Antibody variants against a UPF0033 domain-containing protein

The target is a UPF0033 domain-containing protein from the TACK group: MSSLKIYKELDLTSSSCAGPIGELSSVIDELRDGEAVKVILGDEATKKDITLWSKKKGLKIVQESQEGSKYVLLISK

The starting antibody Fv, numbered sequentially along each chain, is: VH: QVQLVQSGAEVKKPGASVKVSCKAFGYTFTKSVIHWVRQAPGQGLEWVGWIYVSLDFARYAQKFQGRVTMTRDTSISTAYMELSRLRSDDTAVYYCARMPDVKTDYLDSWGQGTMVTVSS VL: DIQMTQSPSSVSASVGDRVTIACQASQYVDNWLNWYQQRPGKAPQLLIYKASNLQSGVPSRFSGSGSGTDFTLTINSLQPEDFATYYCQQAYSTNSTFGGGTKLEIK

Predicted starting complex, target first:
Amino acid sequence: MSSLKIYKELDLTSSSCAGPIGELSSVIDELRDGEAVKVILGDEATKKDITLWSKKKGLKIVQESQEGSKYVLLISK
Amino acid sequence: QVQLVQSGAEVKKPGASVKVSCKAFGYTFTKSVIHWVRQAPGQGLEWVGWIYVSLDFARYAQKFQGRVTMTRDTSISTAYMELSRLRSDDTAVYYCARMPDVKTDYLDSWGQGTMVTVSS
Amino acid sequence: DIQMTQSPSSVSASVGDRVTIACQASQYVDNWLNWYQQRPGKAPQLLIYKASNLQSGVPSRFSGSGSGTDFTLTINSLQPEDFATYYCQQAYSTNSTFGGGTKLEIK
Repeated sequence: MSSLKIYKELDLTSSSCAGPIGELSSVIDELRDGEAVKVILGDEATKKDITLWSKKKGLKIVQESQEGSKYVLLISK
Repeated sequence: QVQLVQSGAEVKKPGASVKVSCKAFGYTFTKSVIHWVRQAPGQGLEWVGWIYVSLDFARYAQKFQGRVTMTRDTSISTAYMELSRLRSDDTAVYYCARMPDVKTDYLDSWGQGTMVTVSS
Repeated sequence: DIQMTQSPSSVSASVGDRVTIACQASQYVDNWLNWYQQRPGKAPQLLIYKASNLQSGVPSRFSGSGSGTDFTLTINSLQPEDFATYYCQQAYSTNSTFGGGTKLEIK
């Protein structure tokens, strides 16, 4: 597993249904090689949505884990 | 004044497709998310999906996955929902509704509805 | 998907009555819970957003409360125009869902 610097952590557990995609999209424009965004999500449907968006944008899900009832993704370019 | 105007009623045979349009007036269409919600006669509201207008990215309820496509044309401020392989239980009024921006999660403006009847 | 259960499915009441409608989510939705009113033959209209905030133009006899999984809509001093069907909607998940509706009928 390569070491990545966490550029930003997004807690998207309080965002509306389409809101997580918008927040991730704006942060991804700032991301550089060797950096990742940590996203925290409140439900599996939102995780699937973020995963589909990331794939569509050519992004990589480099780590997927769970912290309690929340889903955690590390997303890189 | 925000207004969503939908295309007219459709009568279809089973196995056909239908494409319903929803033209937006009175606000910046590209800032919004358009939801599609249907209601079978005498039944409740059923969420079909949404399209994030500026990103051209759509998500669908699981039961419609593979049969529904949501698109938009920003040059004419219009959203579309196409439902294929129609069945009689797809008979419903189909509404478009606006989520005014991605930081709000409520549907504050609704189209007038489009009746889609699927009968043999 | 998050299932939304409304109760009762219907209620008969008189003008001037106080009516309470319940909505329960199958999992946590914070306060991302909206209420809509649908009069017969009309499109739904937004009534309350984020559990307790009245949409502009909605009479103050309507109120909403709750968070997490349990929510209520209250109508104080029922008026003739309030006889309609009421729907809750969770907008927490990317896959939004509606409750089954509560039909409010005149007694």

All structures and binding effects described here, however plausible, are computed rather than measured.

1. The first variant carries light-chain Gln27Arg, at a CDR-L1 position with no lasting target contact. Predicted affinity is about unchanged, and the starting design remains the current lead. The arginine only grazes target Asp43, probably too loosely for the opposite charges to matter.

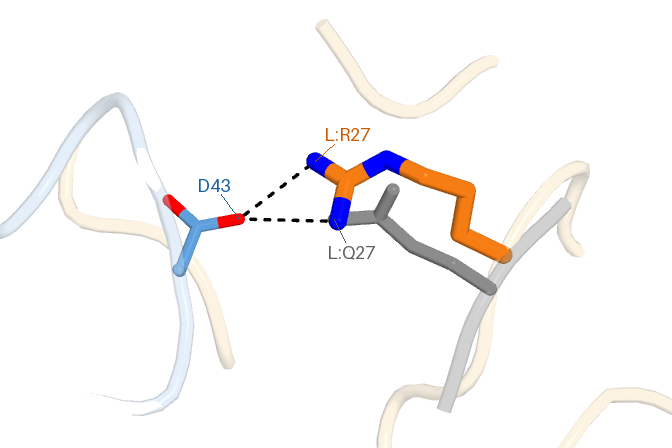
Light-chain Gln27Arg with target Asp43, showing the old side chain in gray, the new in orange and the target residue in blue. Dashes in these pictures mark polar contacts in a single prediction; some don't hold up in repeat predictions, and the text doesn't count them.

2. Heavy-chain Tyr52Phe is paired with light-chain Trp32Tyr. Tyr52 rests on target Gly22, while Trp32 covers target Ser14 to Ser16 and hydrogen-bonds to the Ser14 backbone. The modelled interaction holds roughly steady, and neither mutation is kept. Phe52 adds target Ala18 and Ile21, whereas the smaller Tyr32 retains only Ser16, so gain and loss may cancel.

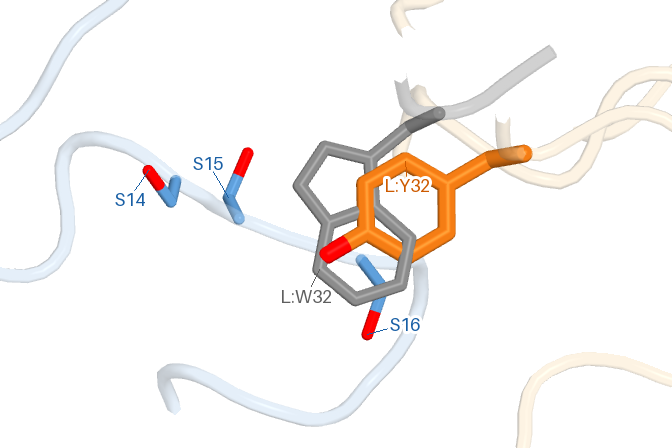
Light-chain Trp32Tyr with target Ser14, Ser15 and Ser16.

3. Heavy-chain Trp50Asn, Lys103Glu and Asp105Tyr accompany light-chain Asp30Leu. Trp50 lies against target Ala18 and Asp105 against Ser16; Lys103 and Asp30 brush target Ser16 and Ser14, respectively. Predicted affinity falls sharply. No reliable binding arrangement emerges; losing the tryptophan's broad nonpolar face is one possible cause among several.

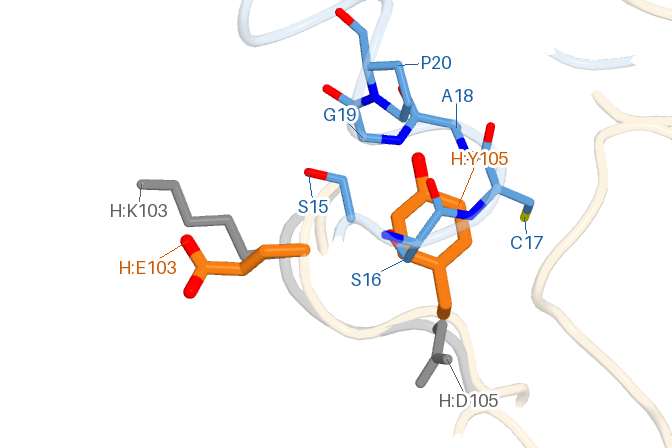
Heavy-chain Asp105Tyr and Lys103Glu, overlaid on the earlier pose, with target Ser15 to Pro20.

4. Heavy-chain Val33Met alters a CDR-H1 residue that also touches target Ala18. By the model, this variant is far less likely to bind. Its placement is uncertain, but the longer methionine may overfill a space suited to valine.

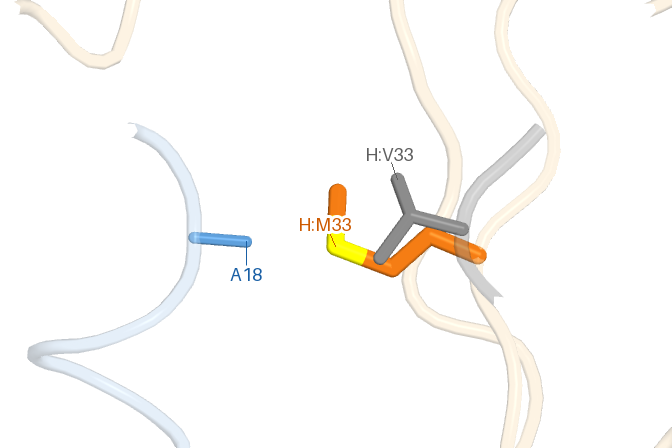
Heavy-chain Val33Met with target Ala18.

5. Heavy-chain Trp50His changes the ring against target Ala18, and light-chain Tyr92Asp replaces a residue that skims the target's loops, including Cys17 and Asp43. The predicted effect is strongly negative. With no dependable complex, reduced cover of Ala18 and repulsion from Asp43 are only candidate explanations.

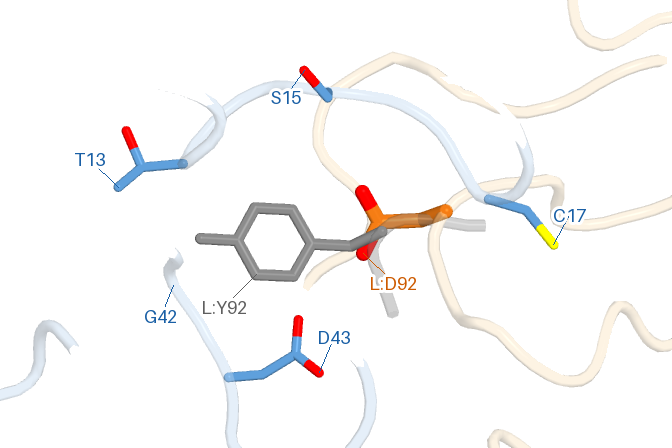
Light-chain Tyr92Asp with target Thr13, Ser15, Cys17, Gly42 and Asp43.

6. Heavy-chain Phe57Ile and Met99Phe join light-chain Trp32Glu and Ser93Asn. On the target, Phe57 contacts Ile21, Trp53 and Lys56, Met99 meets Cys17, Trp32 covers the three serines, and Ser93 hydrogen-bonds to Asp43. The modelled interaction gets much weaker. The antibody has no well-defined position, perhaps because two aromatic contacts go at once.

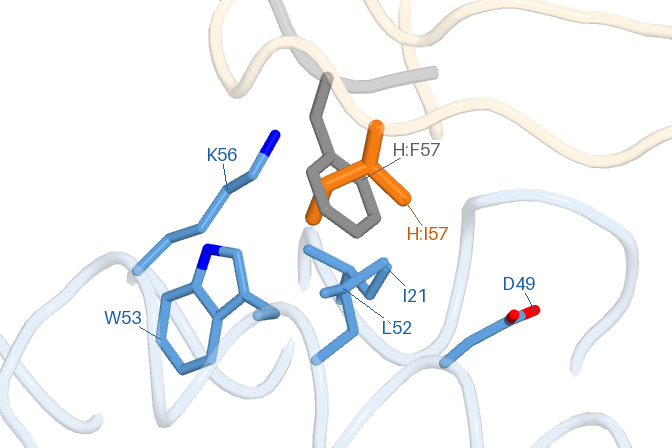
Heavy-chain Phe57Ile with target Ile21, Asp49, Leu52, Trp53 and Lys56.

7. Heavy-chain Asp105Ala shortens the CDR-H3 side chain lying against target Ser16. Predicted affinity rises, and this variant becomes the current lead. Alanine keeps the same contact, so the benefit may come from no longer having to strip water from a carboxylate at the interface.

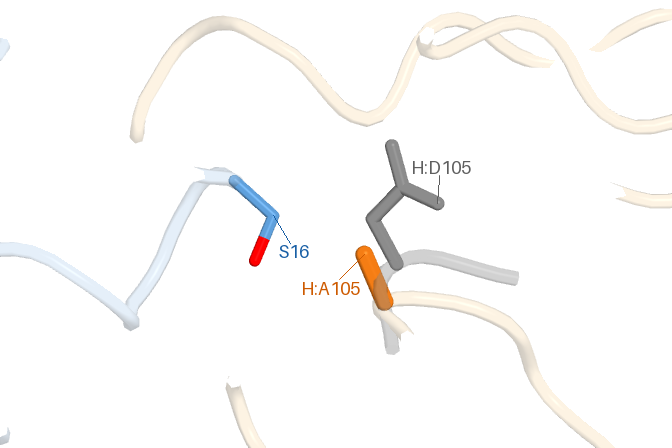
Heavy-chain Asp105Ala with target Ser16.

8. Heavy-chain Met99Gly comes with light-chain Tyr92Asn. In the current lead, Met99 touches target Cys17, and Tyr92 hydrogen-bonds to the target backbone at Thr13 and Cys17. The predicted effect is about neutral, and the pair is set aside. Both positions lose these contacts, but a new backbone hydrogen bond from heavy-chain Val102 to target Ala18 may help compensate.

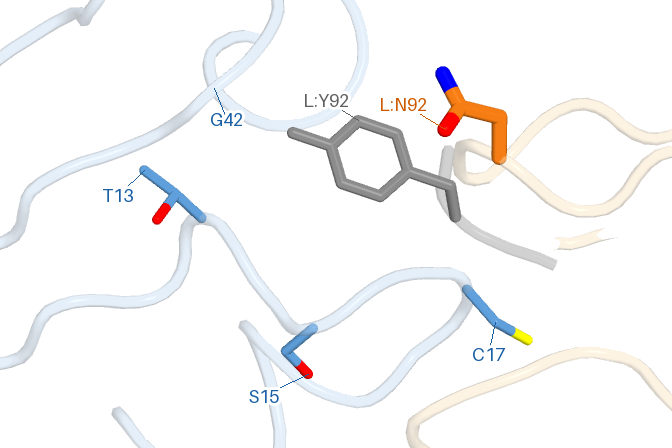
Light-chain Tyr92Asn with target Thr13, Ser15, Cys17 and Gly42.

9. Heavy-chain Val102Leu enlarges a residue that sits on target Ala18 and Gly19 and bonds through its backbone to Ser16. Predicted affinity hardly moves, so valine stays. Leucine covers the same two residues, apparently adding little, while several hydrogen bonds to the target's serine-rich loop disappear and one forms.

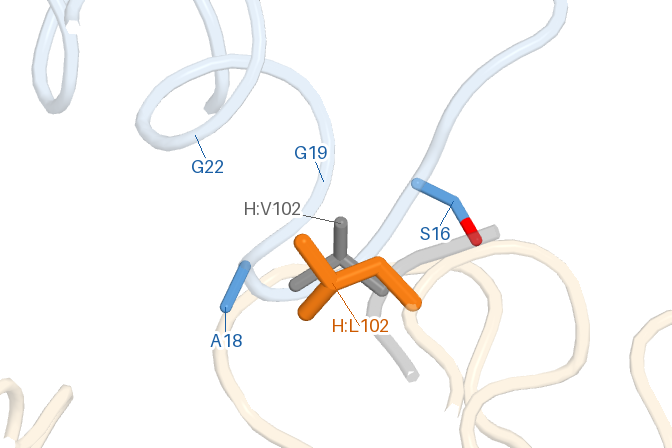
Heavy-chain Val102Leu with target Ser16, Ala18, Gly19 and Gly22.

10. Heavy-chain Tyr52Arg is combined with light-chain Ala91Ser. Tyr52 lies across target Ala18 and Gly22, and Ala91 shares a backbone hydrogen bond with target Cys17. Binding becomes far less likely, by the model. Arg52 bonds to the Ala18 backbone but gives up the packing, and Ser91 loses the Cys17 bond. A flat ring probably suits these small helical residues better, although either mutation could be responsible.

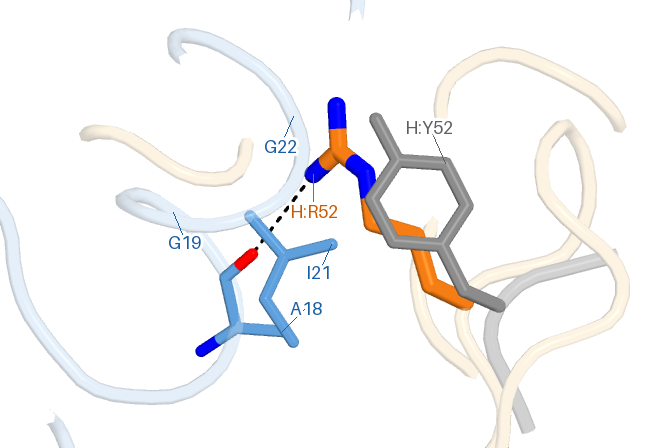
Heavy-chain Tyr52Arg with target Ala18, Gly19, Ile21 and Gly22.

11. Heavy-chain Trp50Val and Phe57Ala arrive with light-chain Asp30Asn and Ser93Trp. Trp50 contacts target Ala18, and Phe57 target Ile21, Leu52 and Trp53; Asp30 and Ser93 hydrogen-bond to target Ser14 and Asp43, respectively. Predicted affinity falls steeply. The new contacts cannot be assigned with confidence, but removing two rings plausibly leaves nonpolar target surface uncovered.

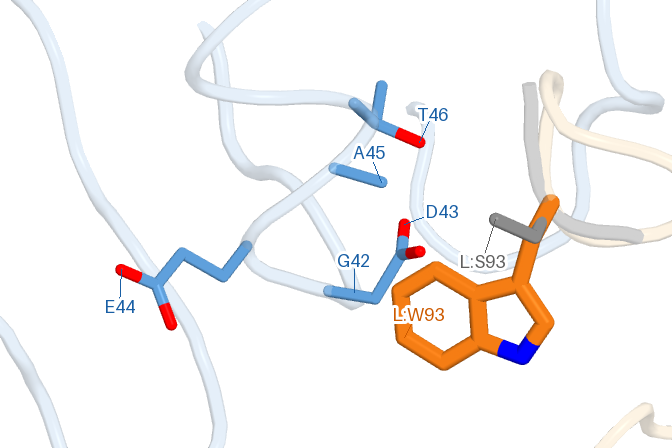
Light-chain Ser93Trp, overlaid on the earlier pose, with target Gly42 to Thr46.

12. This variant has heavy-chain Leu55Tyr and Phe57Arg plus light-chain Tyr92Arg and Ser93Arg. The old residues meet, in order, target Ser25, the Trp53 patch, the Thr13 and Cys17 backbone, and Asp43. A large negative effect is predicted. No convincing complex forms; placing a charge against the nonpolar patch may contribute.

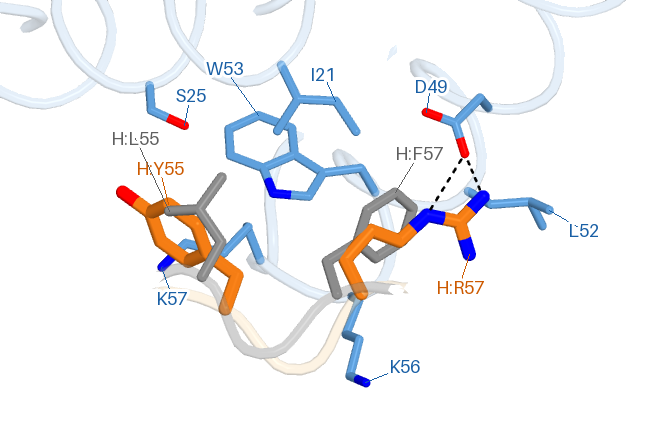
Heavy-chain Phe57Arg and Leu55Tyr with target residues including Ile21, Ser25, Leu52 and Trp53.

13. Light-chain Tyr92Lys and Thr94Ala both alter CDR-L3. Tyr92 bonds to the target backbone at Thr13 and Cys17, while Thr94 touches target Ala45 and hydrogen-bonds to Asp49. The modelled interaction gets much stronger, making this the current lead. Lys92 preserves both bonds, Ala94 makes only glancing contacts, and light-chain Ser93 releases target Asp43. Meanwhile, heavy-chain Tyr52 and Leu55 gain target Ile21, and heavy-chain Phe57 gains Asp49. A small shift may let CDR-H2 sit closer, though neither mutation can be credited alone.

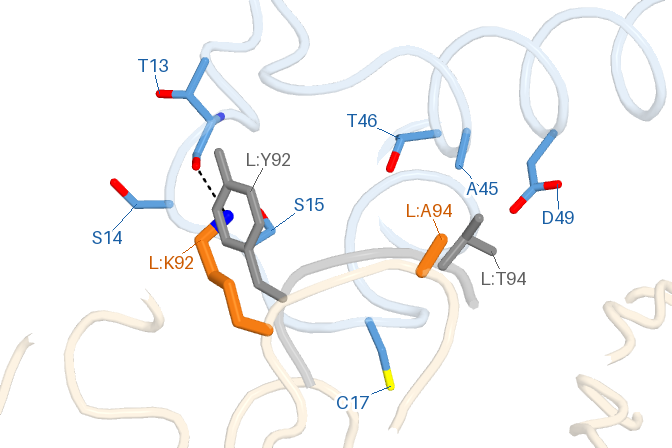
Light-chain Tyr92Lys and Thr94Ala with target residues including Thr13, Cys17, Ala45 and Asp49.

14. Heavy-chain Arg59His, Val102Thr and Tyr106Arg accompany light-chain Ala94Pro. Arg59 forms a salt bridge with target Asp49 and bonds to the Ala45 backbone, and Val102 meets target Ser16, Ala18 and Gly19. Tyr106 has no regular partner, and Ala94 only faint contacts. The predicted effect is positive, and all four enter the current lead. His59 hydrogen-bonds to Asp49, Thr102 keeps valine's contacts, and Arg106 remains unengaged. Pro94 settles against target Ala45 and Thr46 and may stiffen its loop, but its share of the gain is unresolved.

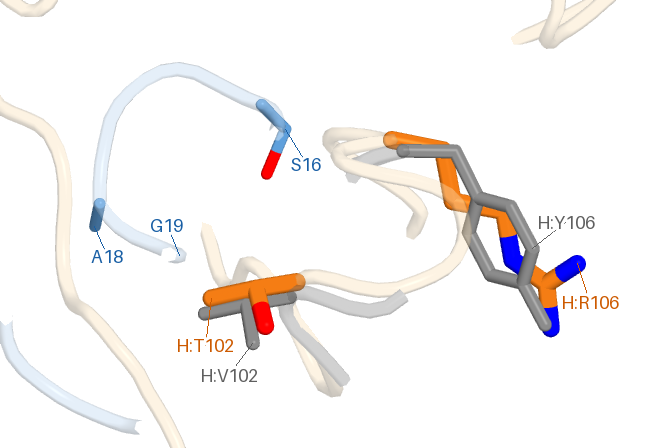
Heavy-chain Val102Thr and Tyr106Arg with target Ser16, Ala18 and Gly19.

15. Heavy-chain Phe57Val replaces the ring now resting on target Asp49, Leu52 and Trp53. Predicted affinity falls a long way. Valine scarcely reaches target Ile21, Ser25 and Trp53. As a single mutation, it suggests that this helical surface needs a larger side chain, consistent with the earlier variants carrying isoleucine or alanine here.

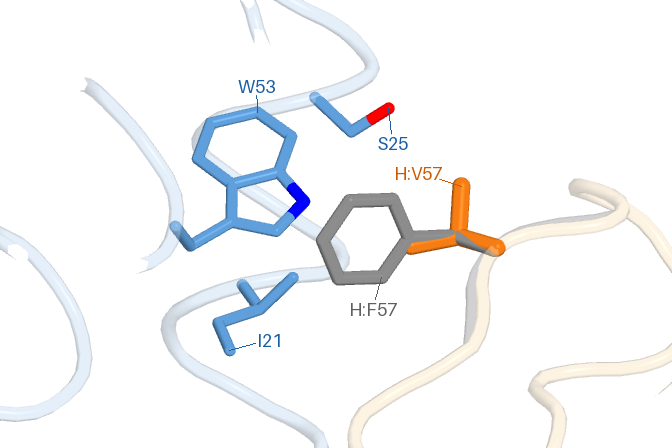
Heavy-chain Phe57Val, with the previous binder overlaid on the new pose, beside target Ile21, Ser25 and Trp53.

16. Heavy-chain Phe57His changes the same ring, alongside light-chain Ser93Arg, where serine now only brushes target Cys17. By the model, the variant is less likely to bind. His57 contacts target Ile21 and Trp53 and hydrogen-bonds to Asp49, and Arg93 forms a salt bridge with target Asp43. These polar additions seem not to replace phenylalanine's nonpolar packing, which includes Leu52.

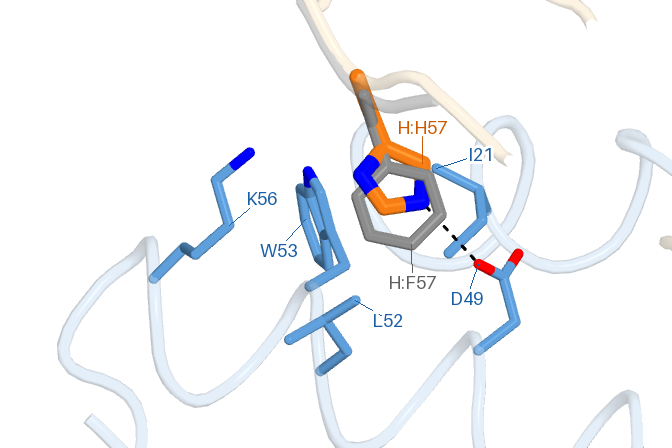
Heavy-chain Phe57His with target Ile21, Asp49, Leu52, Trp53 and Lys56.

17. Heavy-chain Leu55Tyr and His59Tyr replace a leucine on target Ile21 and Ser25 and a histidine bonded to target Asp49. The modelled interaction gets far weaker. Both tyrosines keep those neighbors, but the hydrogen bond vanishes, as does heavy-chain Phe57's contact with Asp49. The larger rings may crowd CDR-H2, outweighing a new salt bridge between light-chain Lys92 and target Asp43.

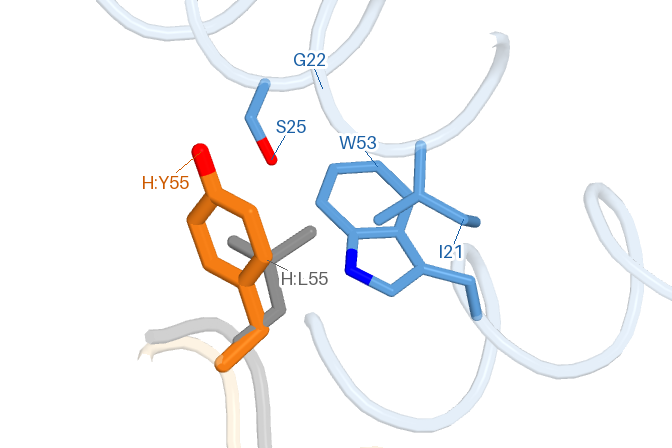
Heavy-chain Leu55Tyr with target Ile21, Gly22, Ser25 and Trp53.

18. Heavy-chain Ala105Asp and light-chain Pro94Thr restore two starting residues. Ala105 lightly touches target Ser16, and Pro94 lies against target Ala45 and Thr46. Predicted affinity falls, and the current lead stands. Asp105 and Thr94 hydrogen-bond to target Ser16 and Asp49, respectively, but the Thr46 contact goes, heavy-chain Met99 leaves target Cys17, and heavy-chain Thr102 loses its bond to Ser16. The new bonds may not repay these losses and the cost of shedding water.

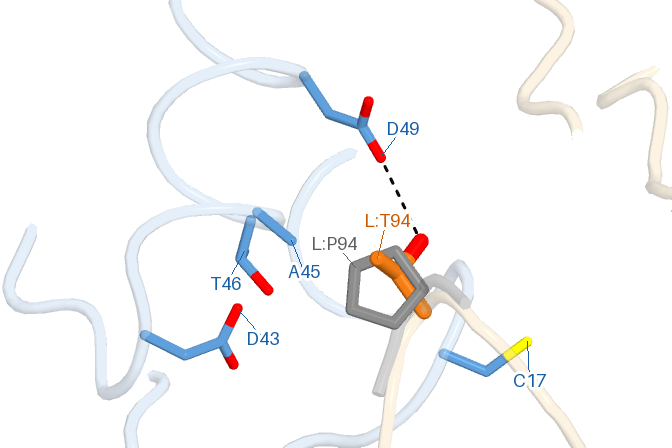
Light-chain Pro94Thr with target Cys17, Asp43, Ala45, Thr46 and Asp49.

The best design overall is variant 14, with a confidently modelled interface and a predicted affinity far above that of the start. It carries heavy-chain Arg59His, Val102Thr, Asp105Ala and Tyr106Arg, and light-chain Tyr92Lys and Thr94Pro.

Its sequence is: VH: QVQLVQSGAEVKKPGASVKVSCKAFGYTFTKSVIHWVRQAPGQGLEWVGWIYVSLDFAHYAQKFQGRVTMTRDTSISTAYMELSRLRSDDTAVYYCARMPDTKTARLDSWGQGTMVTVSS VL: DIQMTQSPSSVSASVGDRVTIACQASQYVDNWLNWYQQRPGKAPQLLIYKASNLQSGVPSRFSGSGSGTDFTLTINSLQPEDFATYYCQQAKSPNSTFGGGTKLEIK

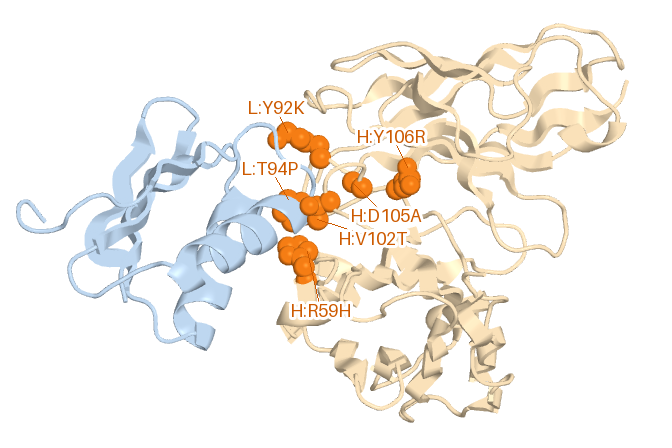
The final complex, with the target pale blue, the binder pale orange and side chains that differ from the start as orange spheres.

On the target's helices, the predictions favor aromatic and nonpolar cover from the heavy chain: Trp50 and Tyr52 over target Ala18 and Gly22, Leu55 on Ile21 and Ser25, and Phe57 on Leu52 and Trp53. Heavy-chain His59 supplies a hydrogen-bond partner for target Asp49. Along the target's Thr13 to Cys17 loop, they favor hydrogen bonds to the backbone, made by light-chain Trp32, Ala91 and Lys92. Compact nonpolar residues appear to suit heavy-chain 105 and, less certainly, light-chain 94, while heavy-chain 102 accepts valine, leucine or threonine.

The predictions argue against methionine at heavy-chain 33, aspartate at heavy-chain 105, and a small or polar residue at heavy-chain 57. Combined mutations also caution against shrinking heavy-chain Trp50, putting arginine at heavy-chain 52, or placing tyrosines at both heavy-chain 55 and 59. In these models, an added salt bridge to target Asp43 does not make up for disturbed packing on the helices.